# A nanobody against a Legionella PAS domain protein

The target is a PAS domain-containing protein from *Legionella pneumophila*, possibly a single domain of it. Its binding site combines a region of strands and loops with a neighbouring helical face.

Target sequence: MRDPEISLLDHLPGYIGWKDLNRHYVGANKALLELKGFRHVEELAGKTDEELSPWAIEENKLFQQQDFHVINGEKVATVHFNAKTSEVFLLEKCSLTDQNNQVTGLIYHYHIPARLKQVAVIKSL

Starting nanobody: QVQLVESGGGVVQPGRSLRLSCAASGFTISSYLTGWYRQAPGKQRELVASIMGGLGLTNYADSVKGRFTISRDNSKNTMYLQMNSLKPEDTAVYYCAKRKSSYRDPYDYWGQGTQVTVSS

Numbering is sequential along each chain and follows no antibody scheme. All structures and shifts in binding are computed, and none has been checked by experiment.

Initially, the binder's CDR1 loop lies against target Leu21, Asn22 and His24, while CDR2 covers the helix bearing Gln64 and Phe68. CDR3 reaches from target Asp20 to Gly46 and Glu51. Each variant is made from, and compared with, the current lead, the best design so far.

## Contacts across the three loops

Binder Leu33 to Ile with Leu57 to Phe comes out behind in the prediction. In the starting design, Leu33 rests on target Leu21, and Leu57 on target Gln65 and Phe68. Both replacements stay hydrophobic but change shape. The variant has no reliable modelled pose, and neither mutation can be singled out.

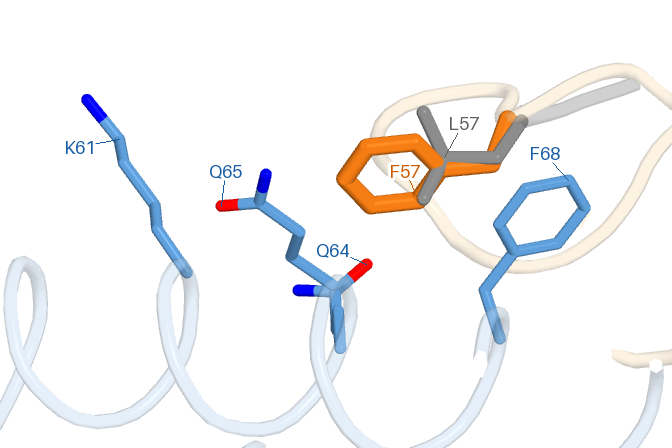
Binder Leu57 (gray) to Phe (orange), with target Lys61, Gln64, Gln65 and Phe68 in blue. These views use one predicted model apiece and draw its polar contacts as dashes; only those that persist from model to model count as bonds in the text.

Binder Leu33 to His with Ser101 to Thr ranks far lower. The first puts a polar ring where leucine meets target Leu21, and the second adds a methyl group to a residue that hydrogen-bonds to target His24. Either could disturb the fit, but the new contacts are uncertain.

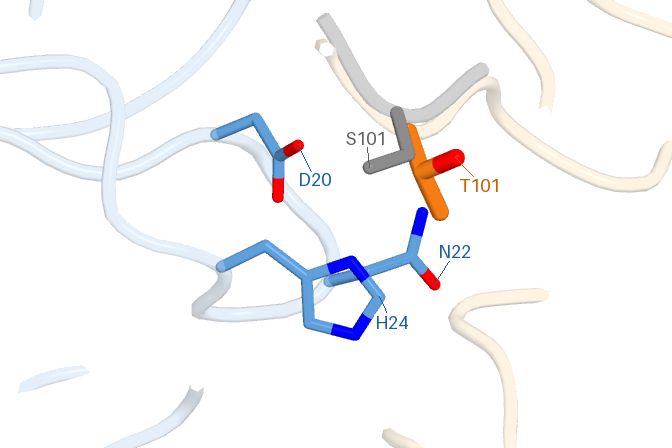
Binder Ser101 to Thr, with target Asp20, Asn22 and His24.

Changing binder Tyr32 to Ser and Thr58 to Ile is predicted to be strongly deleterious. Tyr32 lies against target Asn22 and His24, whereas Thr58 only grazes target Phe68. Loss of the aromatic surface is a plausible cause, though no dependable pose supports it.

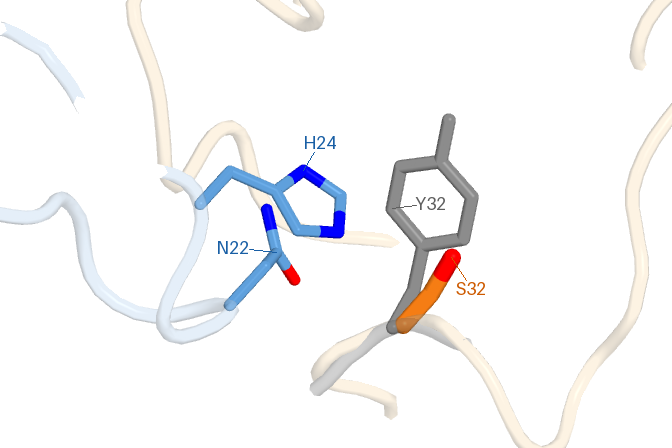
Binder Tyr32 to Ser, laid onto the earlier design's pose, with target Asn22 and His24.

A variant combining Tyr32 to Gln, Asn59 to Phe and Tyr103 to Ile falls far behind in the prediction. Binder Asn59 touches target Phe68 and hydrogen-bonds to Asn72, a bond that a phenylalanine side chain cannot make. The variant also gives up the rings facing target Asn22 and His24, and Ala45 and Gly46. Its placement is unresolved.

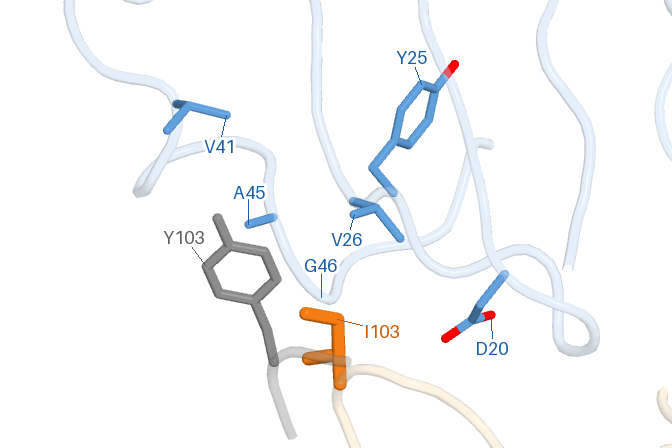
Binder Tyr103 to Ile, with target residues including Val26, Ala45 and Gly46.

## The patch around target Gly46 and Glu51

Binder Arg104 to Asp, alone, ranks far lower. This CDR3 arginine lies against target His24 and Gly46, hydrogen-bonds to the Gly46 backbone and forms a salt bridge with Glu51. The variant cannot be placed reliably, but a short, negative side chain would probably lose these contacts and might repel Glu51.

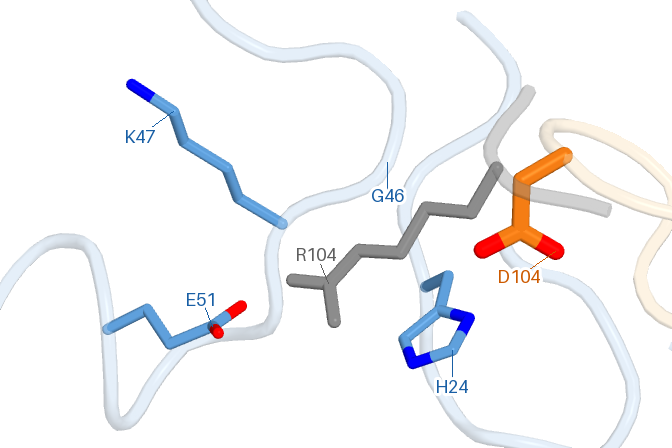
Binder Arg104 to Asp, with target His24, Gly46, Lys47 and Glu51.

Binder Leu33 to Val with Tyr103 to Asp is predicted to be strongly deleterious. Valine has less reach toward target Leu21, and aspartate puts a charge where a ring covers target Ala45 and Gly46. Both could reduce packing, although no trustworthy pose emerges.

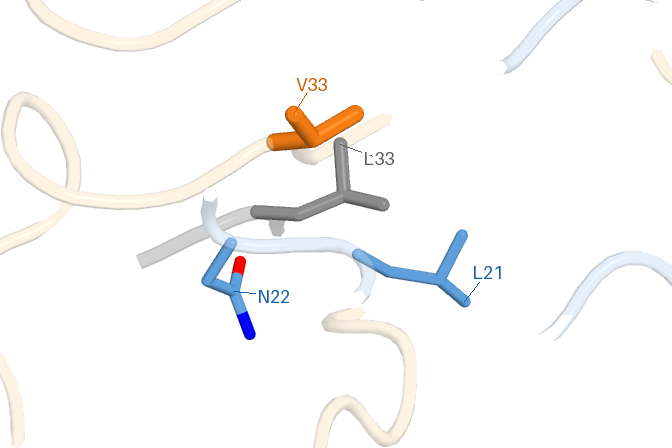
Binder Leu33 to Val, with target Leu21 and Asn22.

Binder Ser31 to Arg comes out ahead in the prediction and becomes the current lead. This CDR1 position keeps its backbone hydrogen bond to target His24, and now also bonds to the Gly46 backbone and pairs with Glu51. Binder Arg104 meanwhile loses its salt bridge and its packing on His24 and Gly46. The patch thus changes partners, and seems better served by an arginine reaching from CDR1.

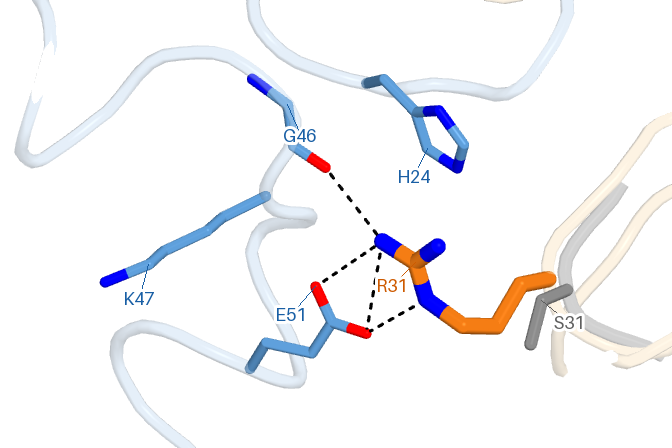
Binder Ser31 to Arg, with target His24, Gly46, Lys47 and Glu51.

## The loop at target Leu21 and Asn22

Binder Leu33 to Met is predicted to be neutral, and leucine stays. The backbone hydrogen bond to target Asn22 survives, while packing against Leu21 disappears. The contacts do not explain why that loss carries no apparent cost.

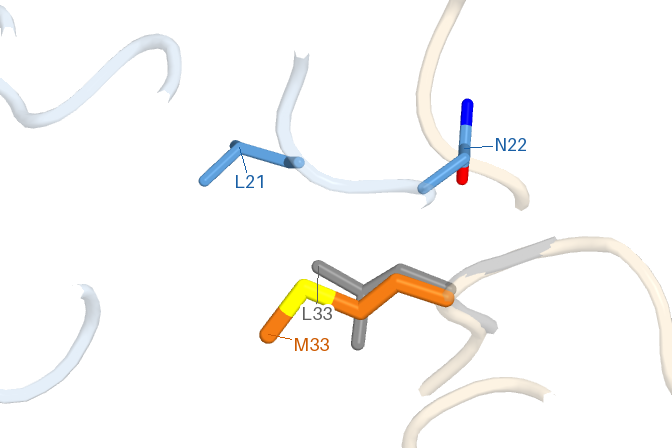
Binder Leu33 to Met, with target Leu21 and Asn22.

With Tyr32 to Ser and Lys100 to Asn, the binder ranks far lower. Lys100 bonds to target Asn22 through its backbone, which asparagine could in principle also do. Serine, however, cannot replace the ring against target Asn22 and His24. Suspicion again falls on position 32, but the mutations are not separated and the pose is uncertain.

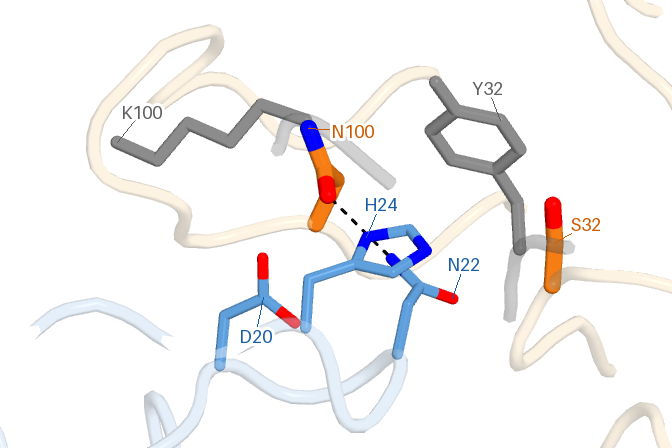
Binder Lys100 to Asn and Tyr32 to Ser, with target Asp20, Asn22 and His24.

## The rim and the helical face

Binder Thr58 to Ser with Tyr103 to His is predicted to be beneficial, and both are carried forward. Ser58 only brushes target Phe68, as threonine does, and His103 keeps a ring against target Ala45 and Gly46. Elsewhere, binder Arg99 gains packing against target Asn22, so the benefit may be indirect.

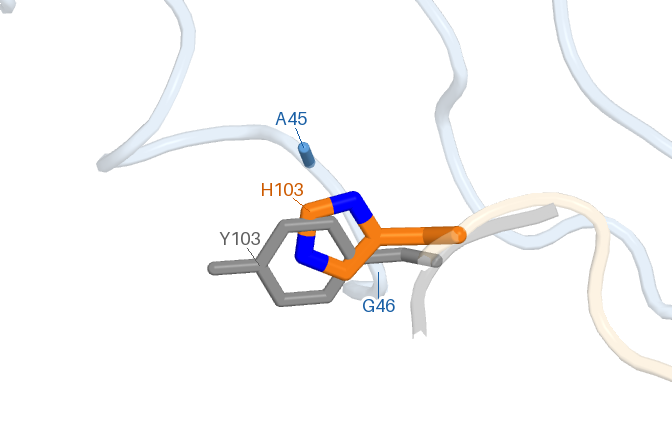
Binder Tyr103 to His, with target Ala45 and Gly46.

Reverting binder Ser58 to Thr ranks lower, so serine is retained. The marginal contact with target Phe68 is unchanged, but binder Arg99 loses its packing on target Asn22. This isolates a contribution from Ser58, perhaps through loop positioning, and leaves the value of His103 open.

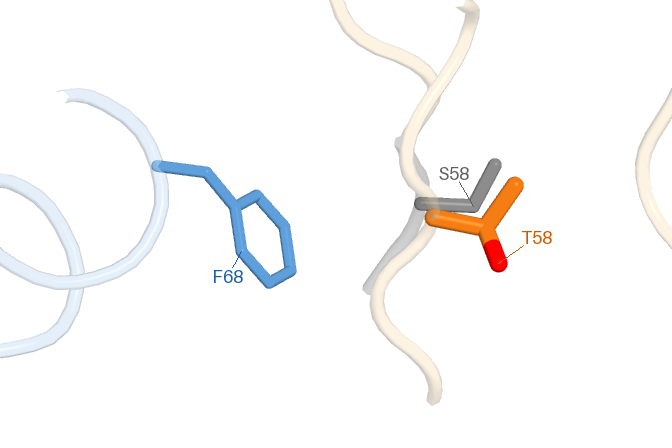
Binder Ser58 to Thr, with target Phe68.

Together, binder Leu33 to Phe, Leu55 to Phe and Leu57 to Trp come out far behind in the prediction. In the current lead, Leu33 meets target Leu21, Leu55 lies along target Lys61 and Gln64, and Leu57 along Gln65 and Phe68. Three bulky rings may crowd these surfaces, though the variant yields no credible pose.

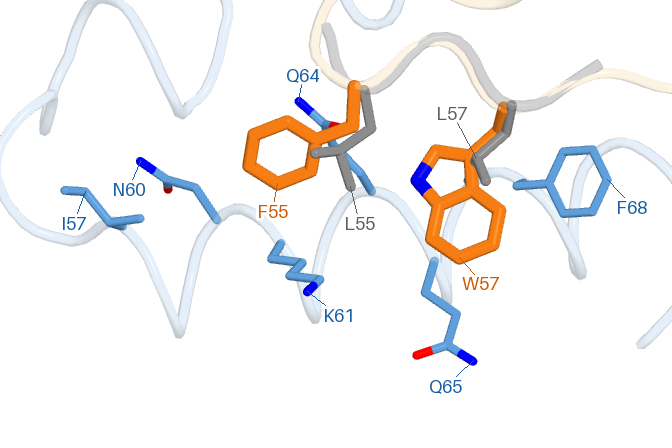
Binder Leu55 to Phe and Leu57 to Trp, with target residues including Lys61, Gln64, Gln65 and Phe68.

Binder Tyr32 to His, Leu57 to Tyr and Lys100 to Leu are jointly predicted to be strongly deleterious. They alter two residues that meet target Asn22 and enlarge one facing target Gln65 and Phe68. With the binding geometry undetermined, the cost cannot be apportioned.

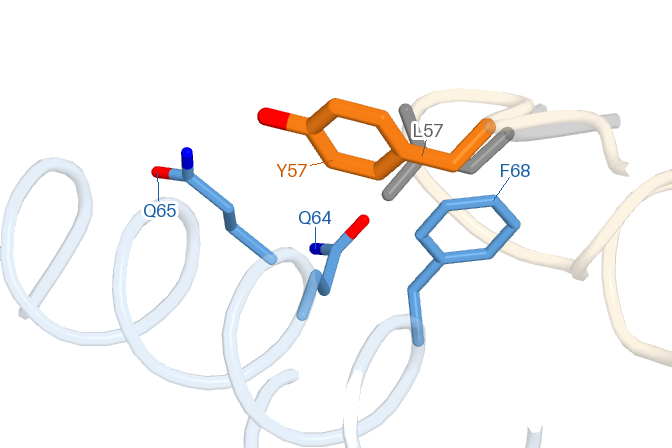
Binder Leu57 to Tyr, with target Gln64, Gln65 and Phe68.

The variant with Met52 to Phe, Gly54 to Asp and Arg99 to Asn ranks higher and becomes the current lead. Binder Phe52 keeps methionine's contacts with target Arg23 and Phe68 and adds Asp67 and Ile71, as suits a broad hydrophobic ring. Where glycine scarcely reaches target Gln64, Asp54 bonds to it through both backbone and side chain, despite the nearby like charge of target Glu50.

Binder Asn99 largely withdraws from target Leu21 and Asn22, while binder Arg31 and Leu57 gain packing on target His24 and Gln64, respectively. Better coverage of the helix plausibly outweighs the losses, but no single mutation can take the credit.

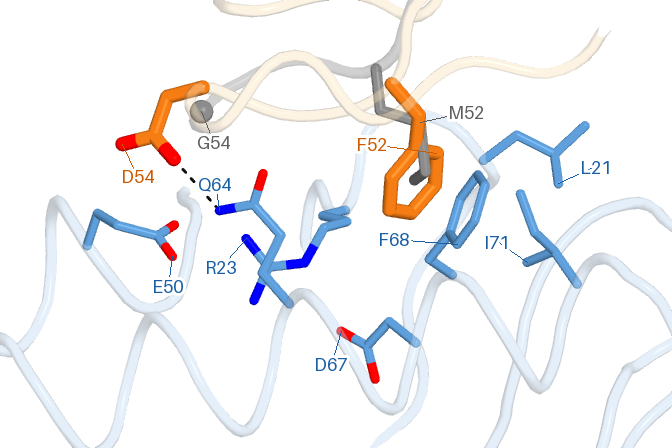
Binder Met52 to Phe and Gly54 to Asp, with target residues including Arg23, Glu50, Gln64, Asp67, Phe68 and Ile71.

## The strands at target Asp20 and His24

Binder Ser101 to Tyr with Ser102 to Thr comes out far behind in the prediction. Both CDR3 serines hydrogen-bond to target Asp20, and Ser101 also to His24. These bonds give way to packing, of Tyr101 on target Leu21 and Thr104, and of Thr102 on Asp20. Binder Lys100 loses its bond to target Asn22, and binder Arg31 and His103 lose some packing, suggesting that the added bulk displaces a polar network.

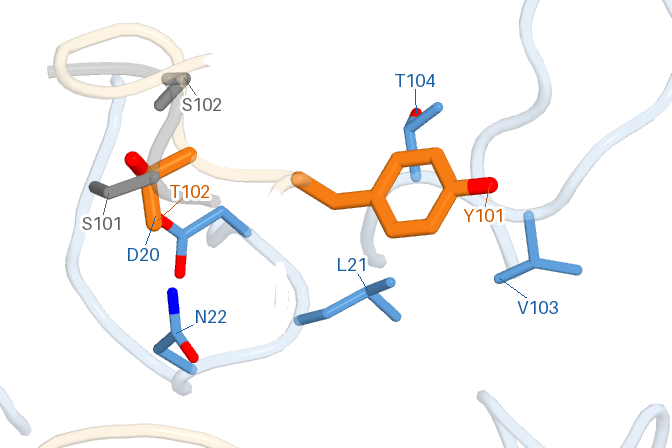
Binder Ser101 to Tyr and Ser102 to Thr, with the old binder laid onto the new pose, beside target Asp20, Leu21, Asn22, Val103 and Thr104.

Binder Arg31 to Asn with Leu57 to Ile ranks far lower. Asn31 keeps only the backbone bond to target His24, losing Gly46 and Glu51. Ile57 holds target Phe68 but leaves Gln64 and Gln65. Binder Arg104 resumes its contacts with target His24, Gly46 and Glu51, apparently without making up for the combined losses.

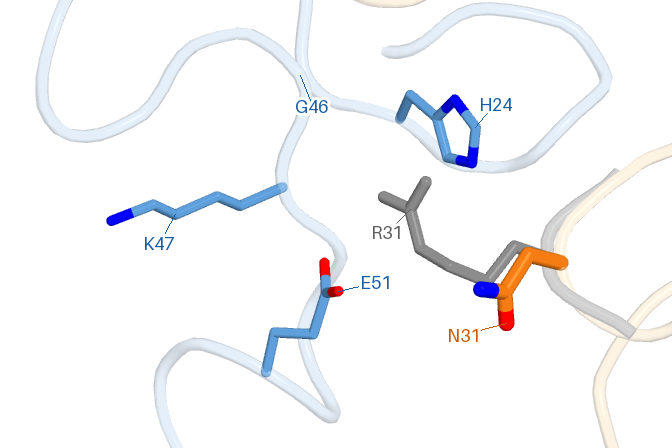
Binder Arg31 to Asn, with target His24, Gly46, Lys47 and Glu51.

Changing binder Leu33 to Ser and Ser102 to Ile is predicted to be strongly deleterious. Ser33 trades packing on target Leu21 for a hydrogen bond to its backbone, and Ile102 loses the bonds to target Asp20. Binder His103 shifts from target Gly46 toward Val26, and binder Arg31 loses its Gly46 bond and His24 packing, while Ser101 settles against His24. The new contacts seem a poor exchange for the old.

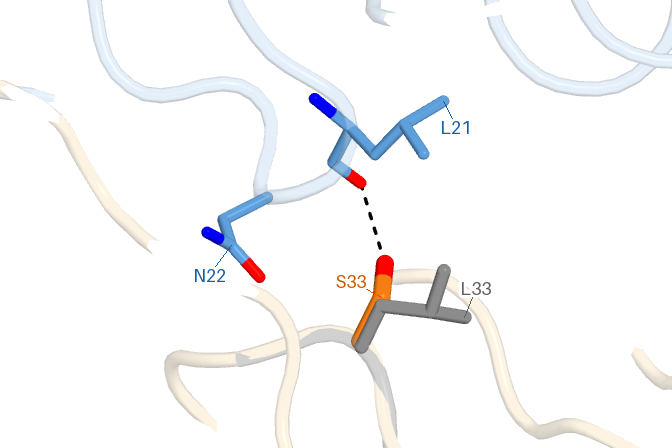
Binder Leu33 to Ser, with target Leu21 and Asn22.

## The whole interface

The best design carries Ser31 to Arg, Met52 to Phe, Gly54 to Asp, Thr58 to Ser, Arg99 to Asn and Tyr103 to His. It ranks far higher than the start, and its interface is predicted with confidence.

Final nanobody: QVQLVESGGGVVQPGRSLRLSCAASGFTISRYLTGWYRQAPGKQRELVASIFGDLGLSNYADSVKGRFTISRDNSKNTMYLQMNSLKPEDTAVYYCAKNKSSHRDPYDYWGQGTQVTVSS

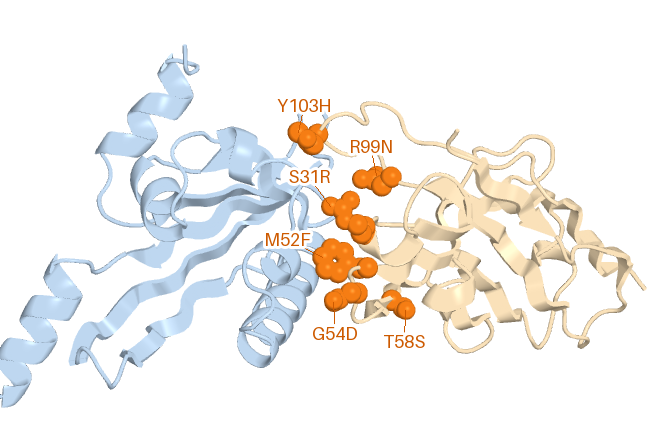
The final complex, with the target pale blue, the binder pale orange and side chains that differ from the start as orange spheres.

On the target's strands and loops, the predictions favor a long, positive side chain at binder position 31, reaching target Gly46 and Glu51. They also favor keeping binder Tyr32 against target Asn22 and His24, leucine or methionine at 33, small hydrogen-bonding serines at 101 and 102 beside target Asp20, and a ring at 103.

On the helical face, the favored binder has an aromatic residue at 52, aspartate at 54 bonding to target Gln64, leucines at 55 and 57, serine at 58 and asparagine at 59 bonding to target Asn72.

The predictions argue most directly against aspartate at binder position 104. Combined mutations also caution against replacing Tyr32, putting polar or beta-branched residues at 33, exchanging the interface leucines for rings, or enlarging the serines at 101 and 102. Among the gains, only Arg31 and Ser58 are isolated by single mutations, so the other preferences are more tentative.